# Fitting a helical minibinder to a bacterial cyclase

The site on this cyclase, from the Terrabacteria group, poses a mixed chemical problem. A loop rich in glycine and proline offers backbone groups and nonpolar rings, the neighbouring strands carry hydrophobic side chains, and a helical stretch sets lysine among glutamates. A partner has to cover the nonpolar surface while accommodating the polar and charged groups around it.

Target sequence: MATMFVKHTVNDYASWKRVYDDFAQYRKENGVTGASVHRDAADPNTLVVTHQFGSLSQAQAFANSEELKSTMEKAGVSGPPEIWFTEDVESTPY

Starting minibinder, 87 residues: SDEEIENLSLDELRAEAFRLQRELRRKSKSAESKAAMKEFFDAVWQGQLDVIAARQESPAAGRRAERKLKRILRRFIRLFRRLLAKA

Here is the predicted structure of the unmutated complex.
Amino acid sequence: MATMFVKHTVNDYASWKRVYDDFAQYRKENGVTGASVHRDAADPNTLVVTHQFGSLSQAQAFANSEELKSTMEKAGVSGPPEIWFTEDVESTPY
Amino acid sequence: SDEEIENLSLDELRAEAFRLQRELRRKSKSAESKAAMKEFFDAVWQGQLDVIAARQESPAAGRRAERKLKRILRRFIRLFRRLLAKA
């Protein structure tokens, strides 16, 4: 299992969230099995978004899609995101 | 300056390019500025993915991809400075 992390700044959170939510079907169809959205506590227009995938190659294919790039532009992402990938080791609910 | 830009690390170049891009977004609504910011987005997004892929191949490939990304960032820093001067 793999996780894609994306950090970026948005112009307006509410506008971004609407476009992000509209993209949900594309995410499901392209291998995303879970997602989380986090707003930076000091700058709430800076977001960290995570997407879980069954494999690293699915995550990399998703990151390379024109559809993702297009929706980030539409959503008002104000600059190119930082991106990195991890292999999932564990997740522990308490 | 060009000398200052040539000596910056990848992280420093990225920070400066993003700072200028934010400033340009605030100060200019021109079609030229919008096109430049779109090109910046596309080039840096792909450049980051290229660095990740190259590092998996070899340290040498990773260093080459990083140098390419630095050149991209320098090009956009210069472009954004020119566009801001016109705004």

Every structure and binding effect described here is a computational prediction rather than a measurement.

The binder starts with two helices against the site. From its helix 2, F18, Q21 and R25 meet the target loop at S78 and P80. Its helix 3 places K38 and D42 by the target's E73 and K69, lays F40, F41 and V44 against the loop, and continues through W45, Q48, L49 and I52 toward the target's I83 and F85.

## Round 1: K38H/F41N

Predicted affinity following K38H/F41N turns out essentially unchanged. H38 replaces the lysine's salt bridge to target E73 with a hydrogen bond and packing. F41 lies against target V77, G79, P80 and P81, whereas the smaller, polar N41 only grazes that loop, and binder I52 picks up target I83. The ring seems dispensable in this combination, but the starting design stays in place.

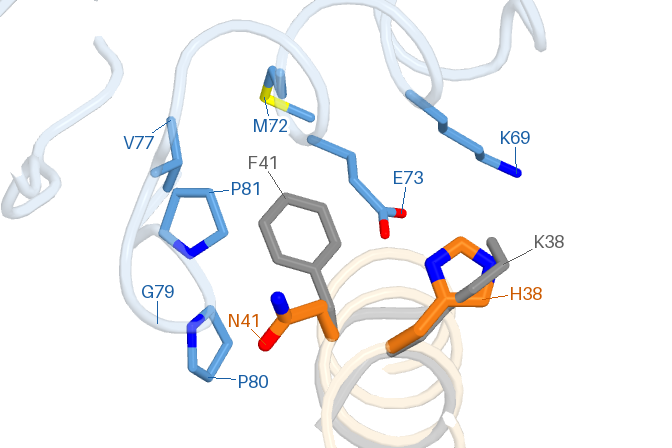
K38H/F41N near target E73, V77 and P80, with old side chains in gray, new ones in orange and target residues in blue. Throughout, dashed lines are the polar contacts of just the one model drawn; the discussion ignores those that don't recur across predictions.

## Round 2: W45F

The binder bearing W45F is predicted to perform like the starting design. Phenylalanine keeps the tryptophan's contacts with target M72, P81 and I83 and adds K69. Binder Q46 gains hydrogen bonds to target N64 and K69, while binder F41 loses target V77. A smaller nonpolar ring apparently serves here, though without an advantage it is not kept.

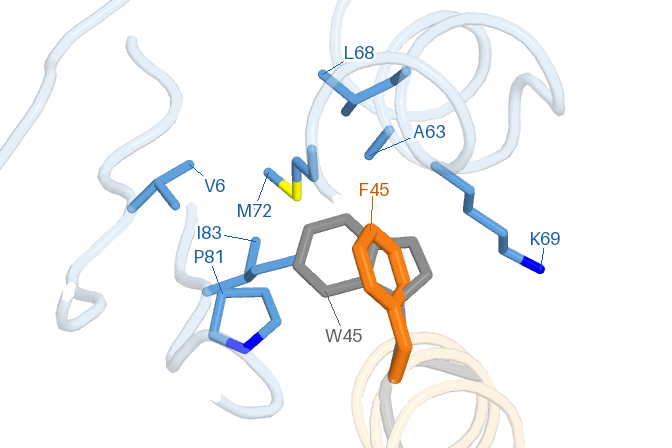
W45F among target K69, M72, P81 and I83.

## Round 3: R25F/W45L

With R25F/W45L, modelled binding stays about where it was. The binder shifts on the target: F25 gives up the arginine's hydrogen bond to the backbone of target S78 and rests on G79 and P80, while L45 sits against target A63, I83 and F85. Binder F18 and F40 leave target P80, but binder R14 reaches target W84 and binder R22 pairs with target E82. The new contacts plausibly offset the lost ones, and the pair is not carried forward.

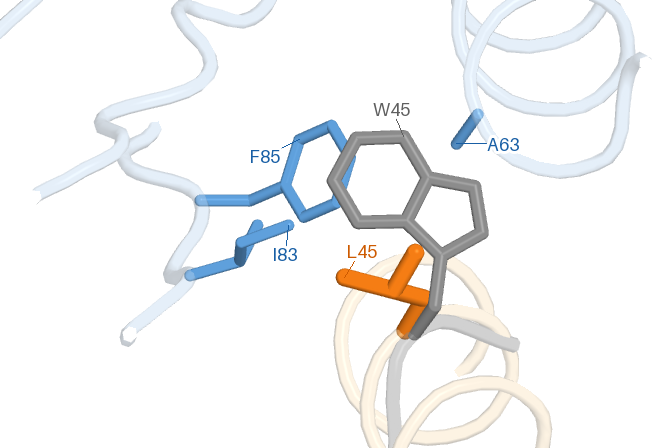
W45L beside target A63, I83 and F85, with the old binder overlaid on the new pose.

## Round 4: Q21L/L49A

As for Q21L/L49A, this binder is expected to hold the target far more loosely than the starting design. Leucine cannot make Q21's hydrogen bond to the backbone of target S78, and alanine has little of the bulk that L49 sets against target A63 and N64. The variant cannot be placed reliably, and either loss, or both, could be responsible.

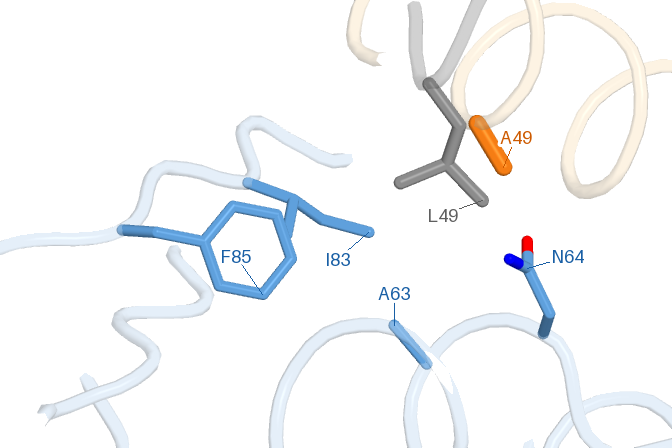
L49A beside target A63, N64, I83 and F85.

## Round 5: R25S

R25S gives a binder predicted to be on par with the starting design. The short serine drops the hydrogen bond to target S78 and finds no lasting partner, while binder W45 adds packing against target L68 and K69. The arginine's hydrogen bond therefore looks expendable, although removing it brings no benefit.

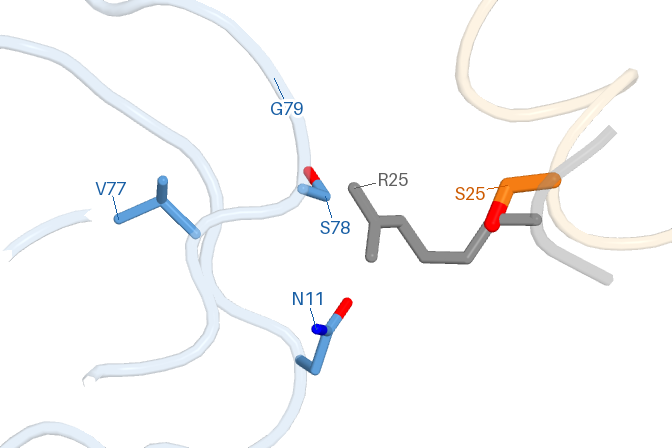
R25S near target N11, V77, S78 and G79.

## Round 6: R25S/Q56H

Computed affinity after R25S/Q56H is much the same as the starting design's. S25 again lets go of target S78, and binder F41 loses target V77. Q56, on helix 3, only brushes target L56 and Q60, and histidine makes no consistent contact, so this peripheral position probably has little to lose.

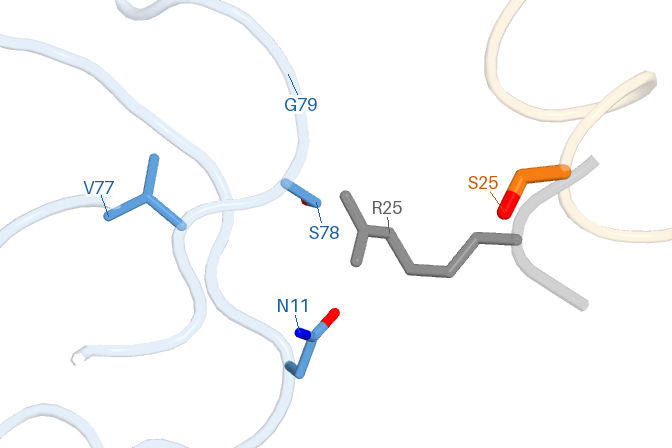
The R25S substitution of this pair, near target N11 and S78.

## Round 7: R25P/Q48N

The binder bearing R25P/Q48N underperforms the starting design in the prediction. There is no dependable pose to inspect, but chemistry suggests two causes. Proline may distort helix 2, a cost that serine and phenylalanine at position 25 would not impose. Asparagine, one methylene shorter than Q48, may fail to hydrogen-bond to the backbone of target P81 or to reach I83. The pair does not separate these possibilities.

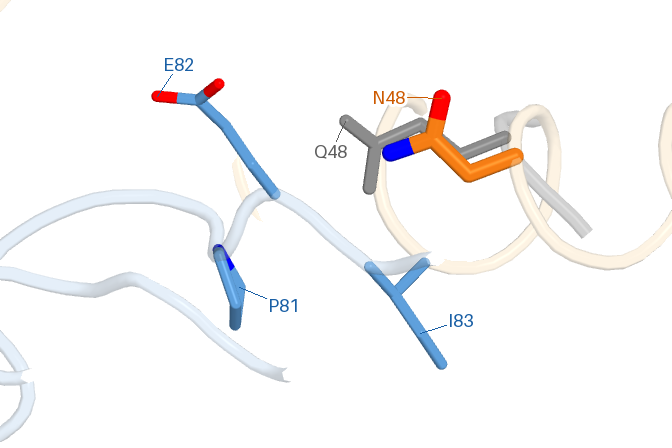
Q48N beside target P81, E82 and I83.

## Round 8: F41V/W45V

When it comes to F41V/W45V, predicted binding gets far worse. The two aromatics, a turn apart on helix 3, together cover the target loop, M72 and I83. Valine offers much less surface, and its β-branching suits a helix poorly. Either effect could matter, but the model gives no trustworthy placement to check them against.

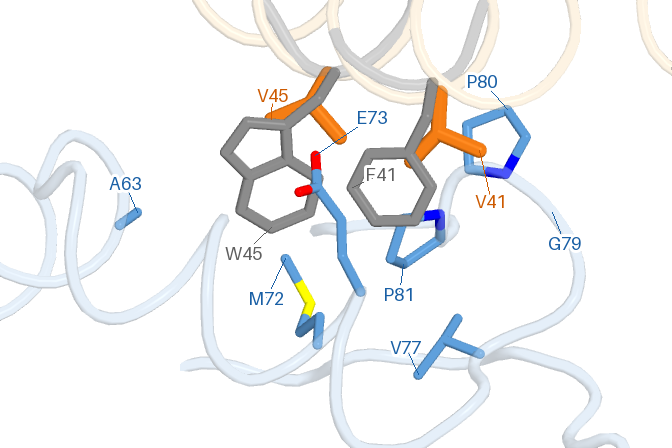
F41V/W45V near target M72, V77, P80 and P81, with the variant overlaid on the earlier pose.

## Round 9: K38A/V44R

With K38A/V44R, the binder is computed to bind much more weakly than the starting design. Alanine removes the salt bridge to target E73, and arginine puts a long, charged side chain where V44 rests on target P80. Crowding or charge burial at that proline is a reasonable guess, though the pose is uncertain and neither substitution is tested alone.

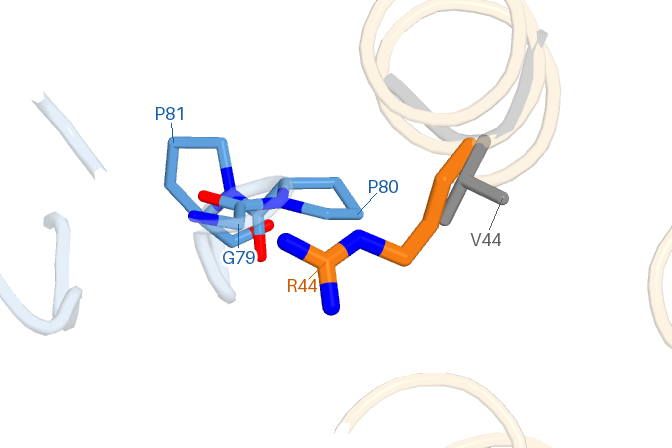
V44R by target G79, P80 and P81, with the variant overlaid on the earlier pose.

## Round 10: L49S

L49S makes for a poorer predicted binder than the starting design. Leucine covers target A63 and N64, while serine scarcely reaches N64. Neighbouring contacts rearrange too: binder F41 and W45 lose target P81 and I83, respectively, and gain contacts on the target helix. Nonpolar bulk at position 49 probably helps seat helix 3, which also fits the result for the pair containing L49A.

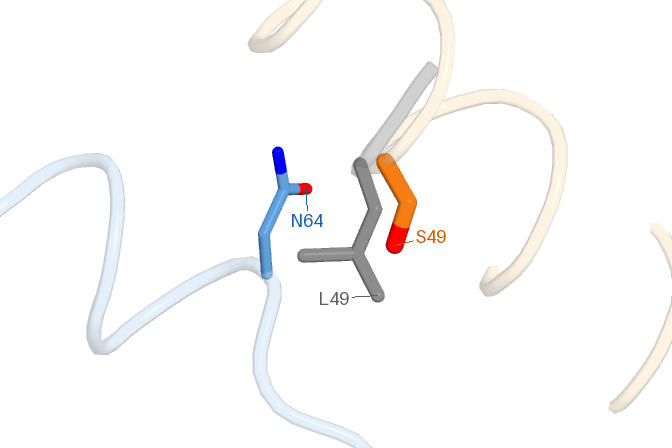
L49S beside target N64, with the old binder overlaid on the new pose.

## Round 11: F41V/W45L

Predicted affinity following F41V/W45L turns out far lower. Both rings that cover the target's loop, M72 and I83 are gone, and no convincing pose emerges. L45 is tolerated alongside R25F, and N41 alongside K38H, so the trouble may be losing both aromatics at once, or valine itself at position 41. The starting design remains the best so far.

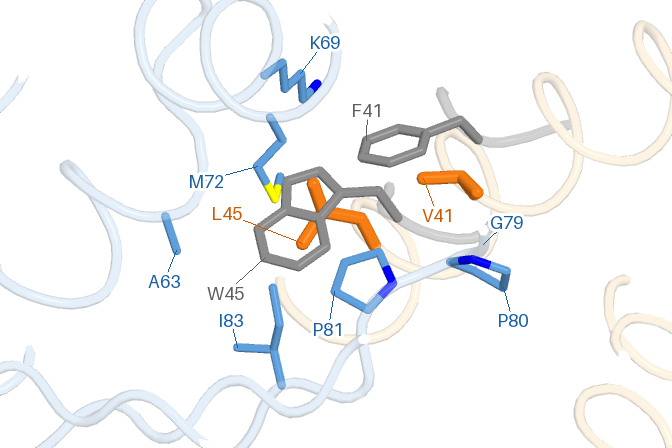
F41V/W45L near target M72, P80, P81 and I83.

## Round 12: D42S

The binder bearing D42S is predicted to outperform the starting design. On helix 3, D42 forms a salt bridge with target K69 but also sits close to the like charge of E73. Neutral serine only skims target E66 and K69, so relief of repulsion, or a lower cost of shedding water, may outweigh the lost bridge.

The target loop also changes partners: binder F40 and F41 release P80, while binder R14 gains it and F18 spreads onto target G79 and P81. D42S is carried forward.

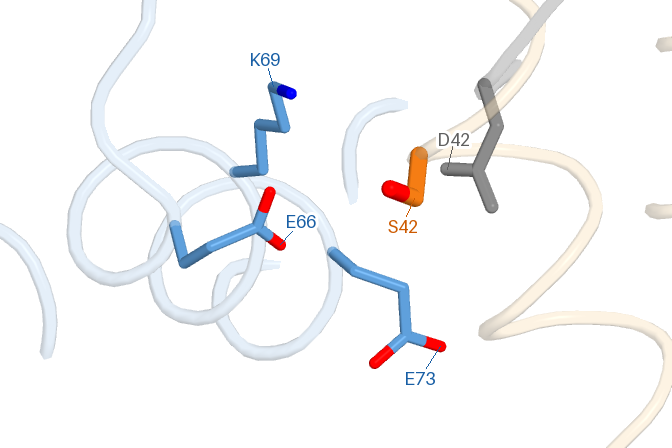
D42S among target E66, K69 and E73.

## Round 13: M37R

With M37R added, modelled binding gets far better. Methionine and arginine at this helix 3 position both make only glancing contact with target E73. Elsewhere, binder R25, Q48 and I52 gain packing on target N11, I83 and F85, respectively. A positive charge near the glutamate may help, but the local contacts do not explain so large a gain. D42S/M37R becomes the best design so far.

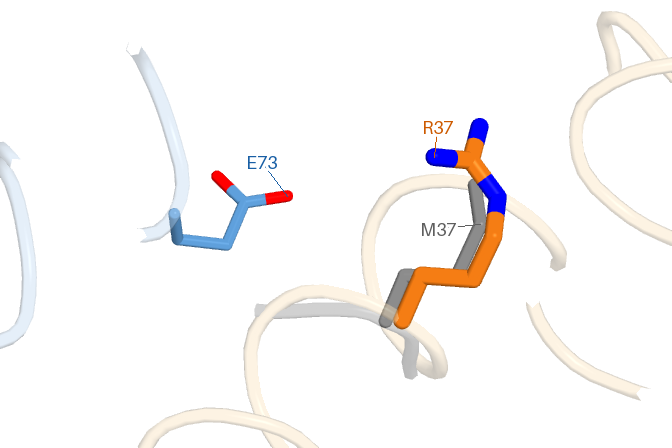
M37R near target E73.

## Round 14: I52T

As for I52T, it is expected to loosen binding relative to the best design so far. Isoleucine, farther along helix 3, lies on the target strand residues I83 and F85. The smaller, more polar threonine retains only a marginal contact with I83, and binder R25 loses target N11. This hydrophobic patch appears to want a full nonpolar side chain, and I52 stays.

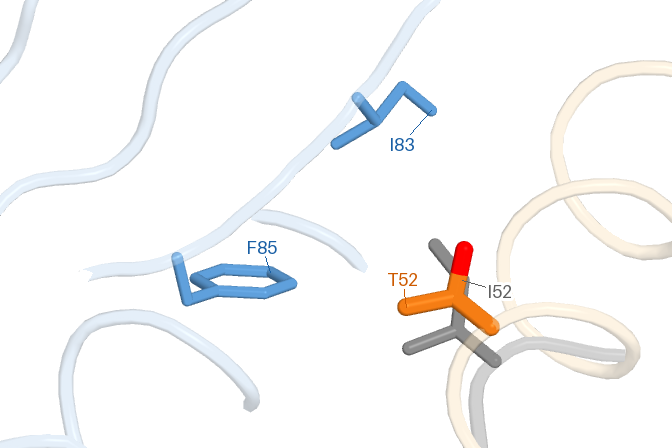
I52T opposite target I83 and F85.

## Round 15: W45Y

W45Y yields a far poorer predicted binder than the best design so far. By now W45 contacts target V6, L68, K69, M72, P81 and I83 and hydrogen-bonds to the backbone of A63. Tyrosine keeps that bond but misses V6 and L68, while binder F18 loses target P81 and binder Q48 loses target I83.

Ring size alone is an incomplete explanation, since W45F is tolerated in the starting design. The hydroxyl may be awkward in these nonpolar surroundings, or the rearranged interface may depend more on the indole. W45 is retained.

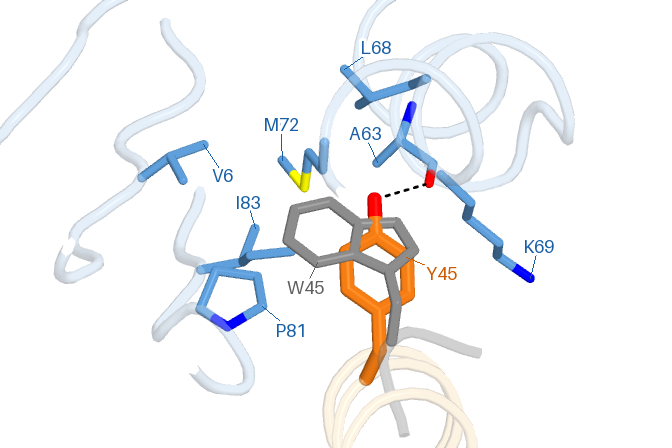
W45Y among target V6, A63, L68, M72 and I83.

## Round 16: F18R

Computed affinity after F18R falls far below that of the best design so far. From helix 2, F18 lies along the target loop from S78 to P81. Arginine exchanges that packing for a salt bridge with target E82. Other contacts reshuffle, with binder F40 replacing R14 on target P80 and binder Q21 replacing R22 at the backbone of target S78. The ion pair seems a poor substitute for a flat ring on the loop, and it is not kept.

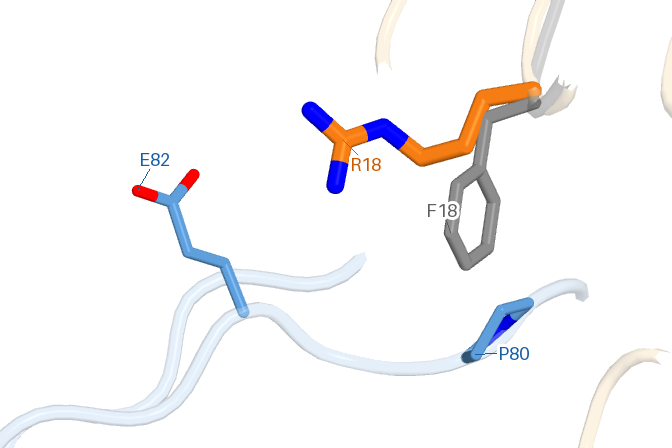
F18R near target P80 and E82, with the old binder overlaid on the new pose.

## Round 17: R14N/F18W

The binder bearing R14N/F18W is predicted to outperform the best design so far. On helix 2, N14 maintains the arginine's contact with target P80. W18 covers target V77 through P80, gaining V77 and leaving P81, onto which binder Q48 moves its packing from target I83. The broader ring plausibly suits the loop, but the gain belongs to the pair, and both substitutions are kept.

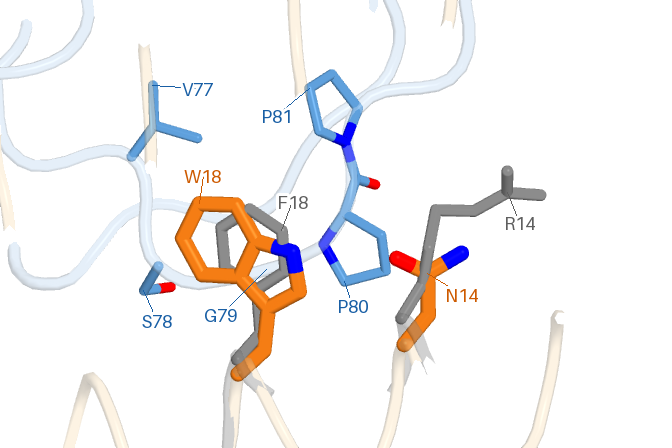
R14N/F18W along the target loop from V77 to P81.

## The design with R14N/F18W/M37R/D42S

The best design overall is: SDEEIENLSLDELNAEAWRLQRELRRKSKSAESKAARKEFFSAVWQGQLDVIAARQESPAAGRRAERKLKRILRRFIRLFRRLLAKA

It is predicted to bind far better than the starting design, and its interface is modelled with confidence. In this structure, binder R37 forms a salt bridge with target E73.

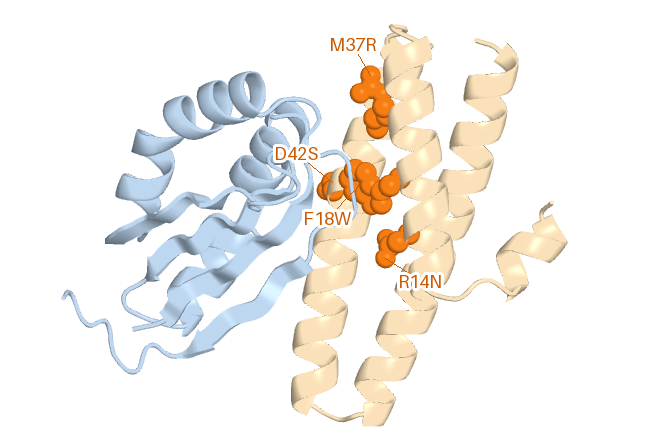
The whole final complex, with the target in pale blue, the binder in pale orange and the R14N/F18W/M37R/D42S side chains as orange spheres.

## What this target wants from a binder

The predictions favor an aromatic face at binder position 18 against the target's glycine and proline loop, and tryptophan at 45 reaching between the target's helix and strands. Binder L49 and I52 extend that nonpolar surface over target I83 and F85. Binder F41 ends up against target K69, M72, E73 and V77, although one early pair replaces it without penalty.

Around this core, they favor arginine at binder position 37 and neutral serine rather than aspartate at 42, consistent with the negative charge of target E73. Binder R22 and Q48 hydrogen-bond to the target loop's backbone, though neither is tested alone, while position 25 accepts serine in the starting design.

They disfavor arginine at 18, tyrosine at 45, small polar residues at 49 or 52, and aliphatic replacements at 41 and 45 together. Proline at 25 and arginine at 44 also deserve caution, with the reservation that each appears only alongside another substitution.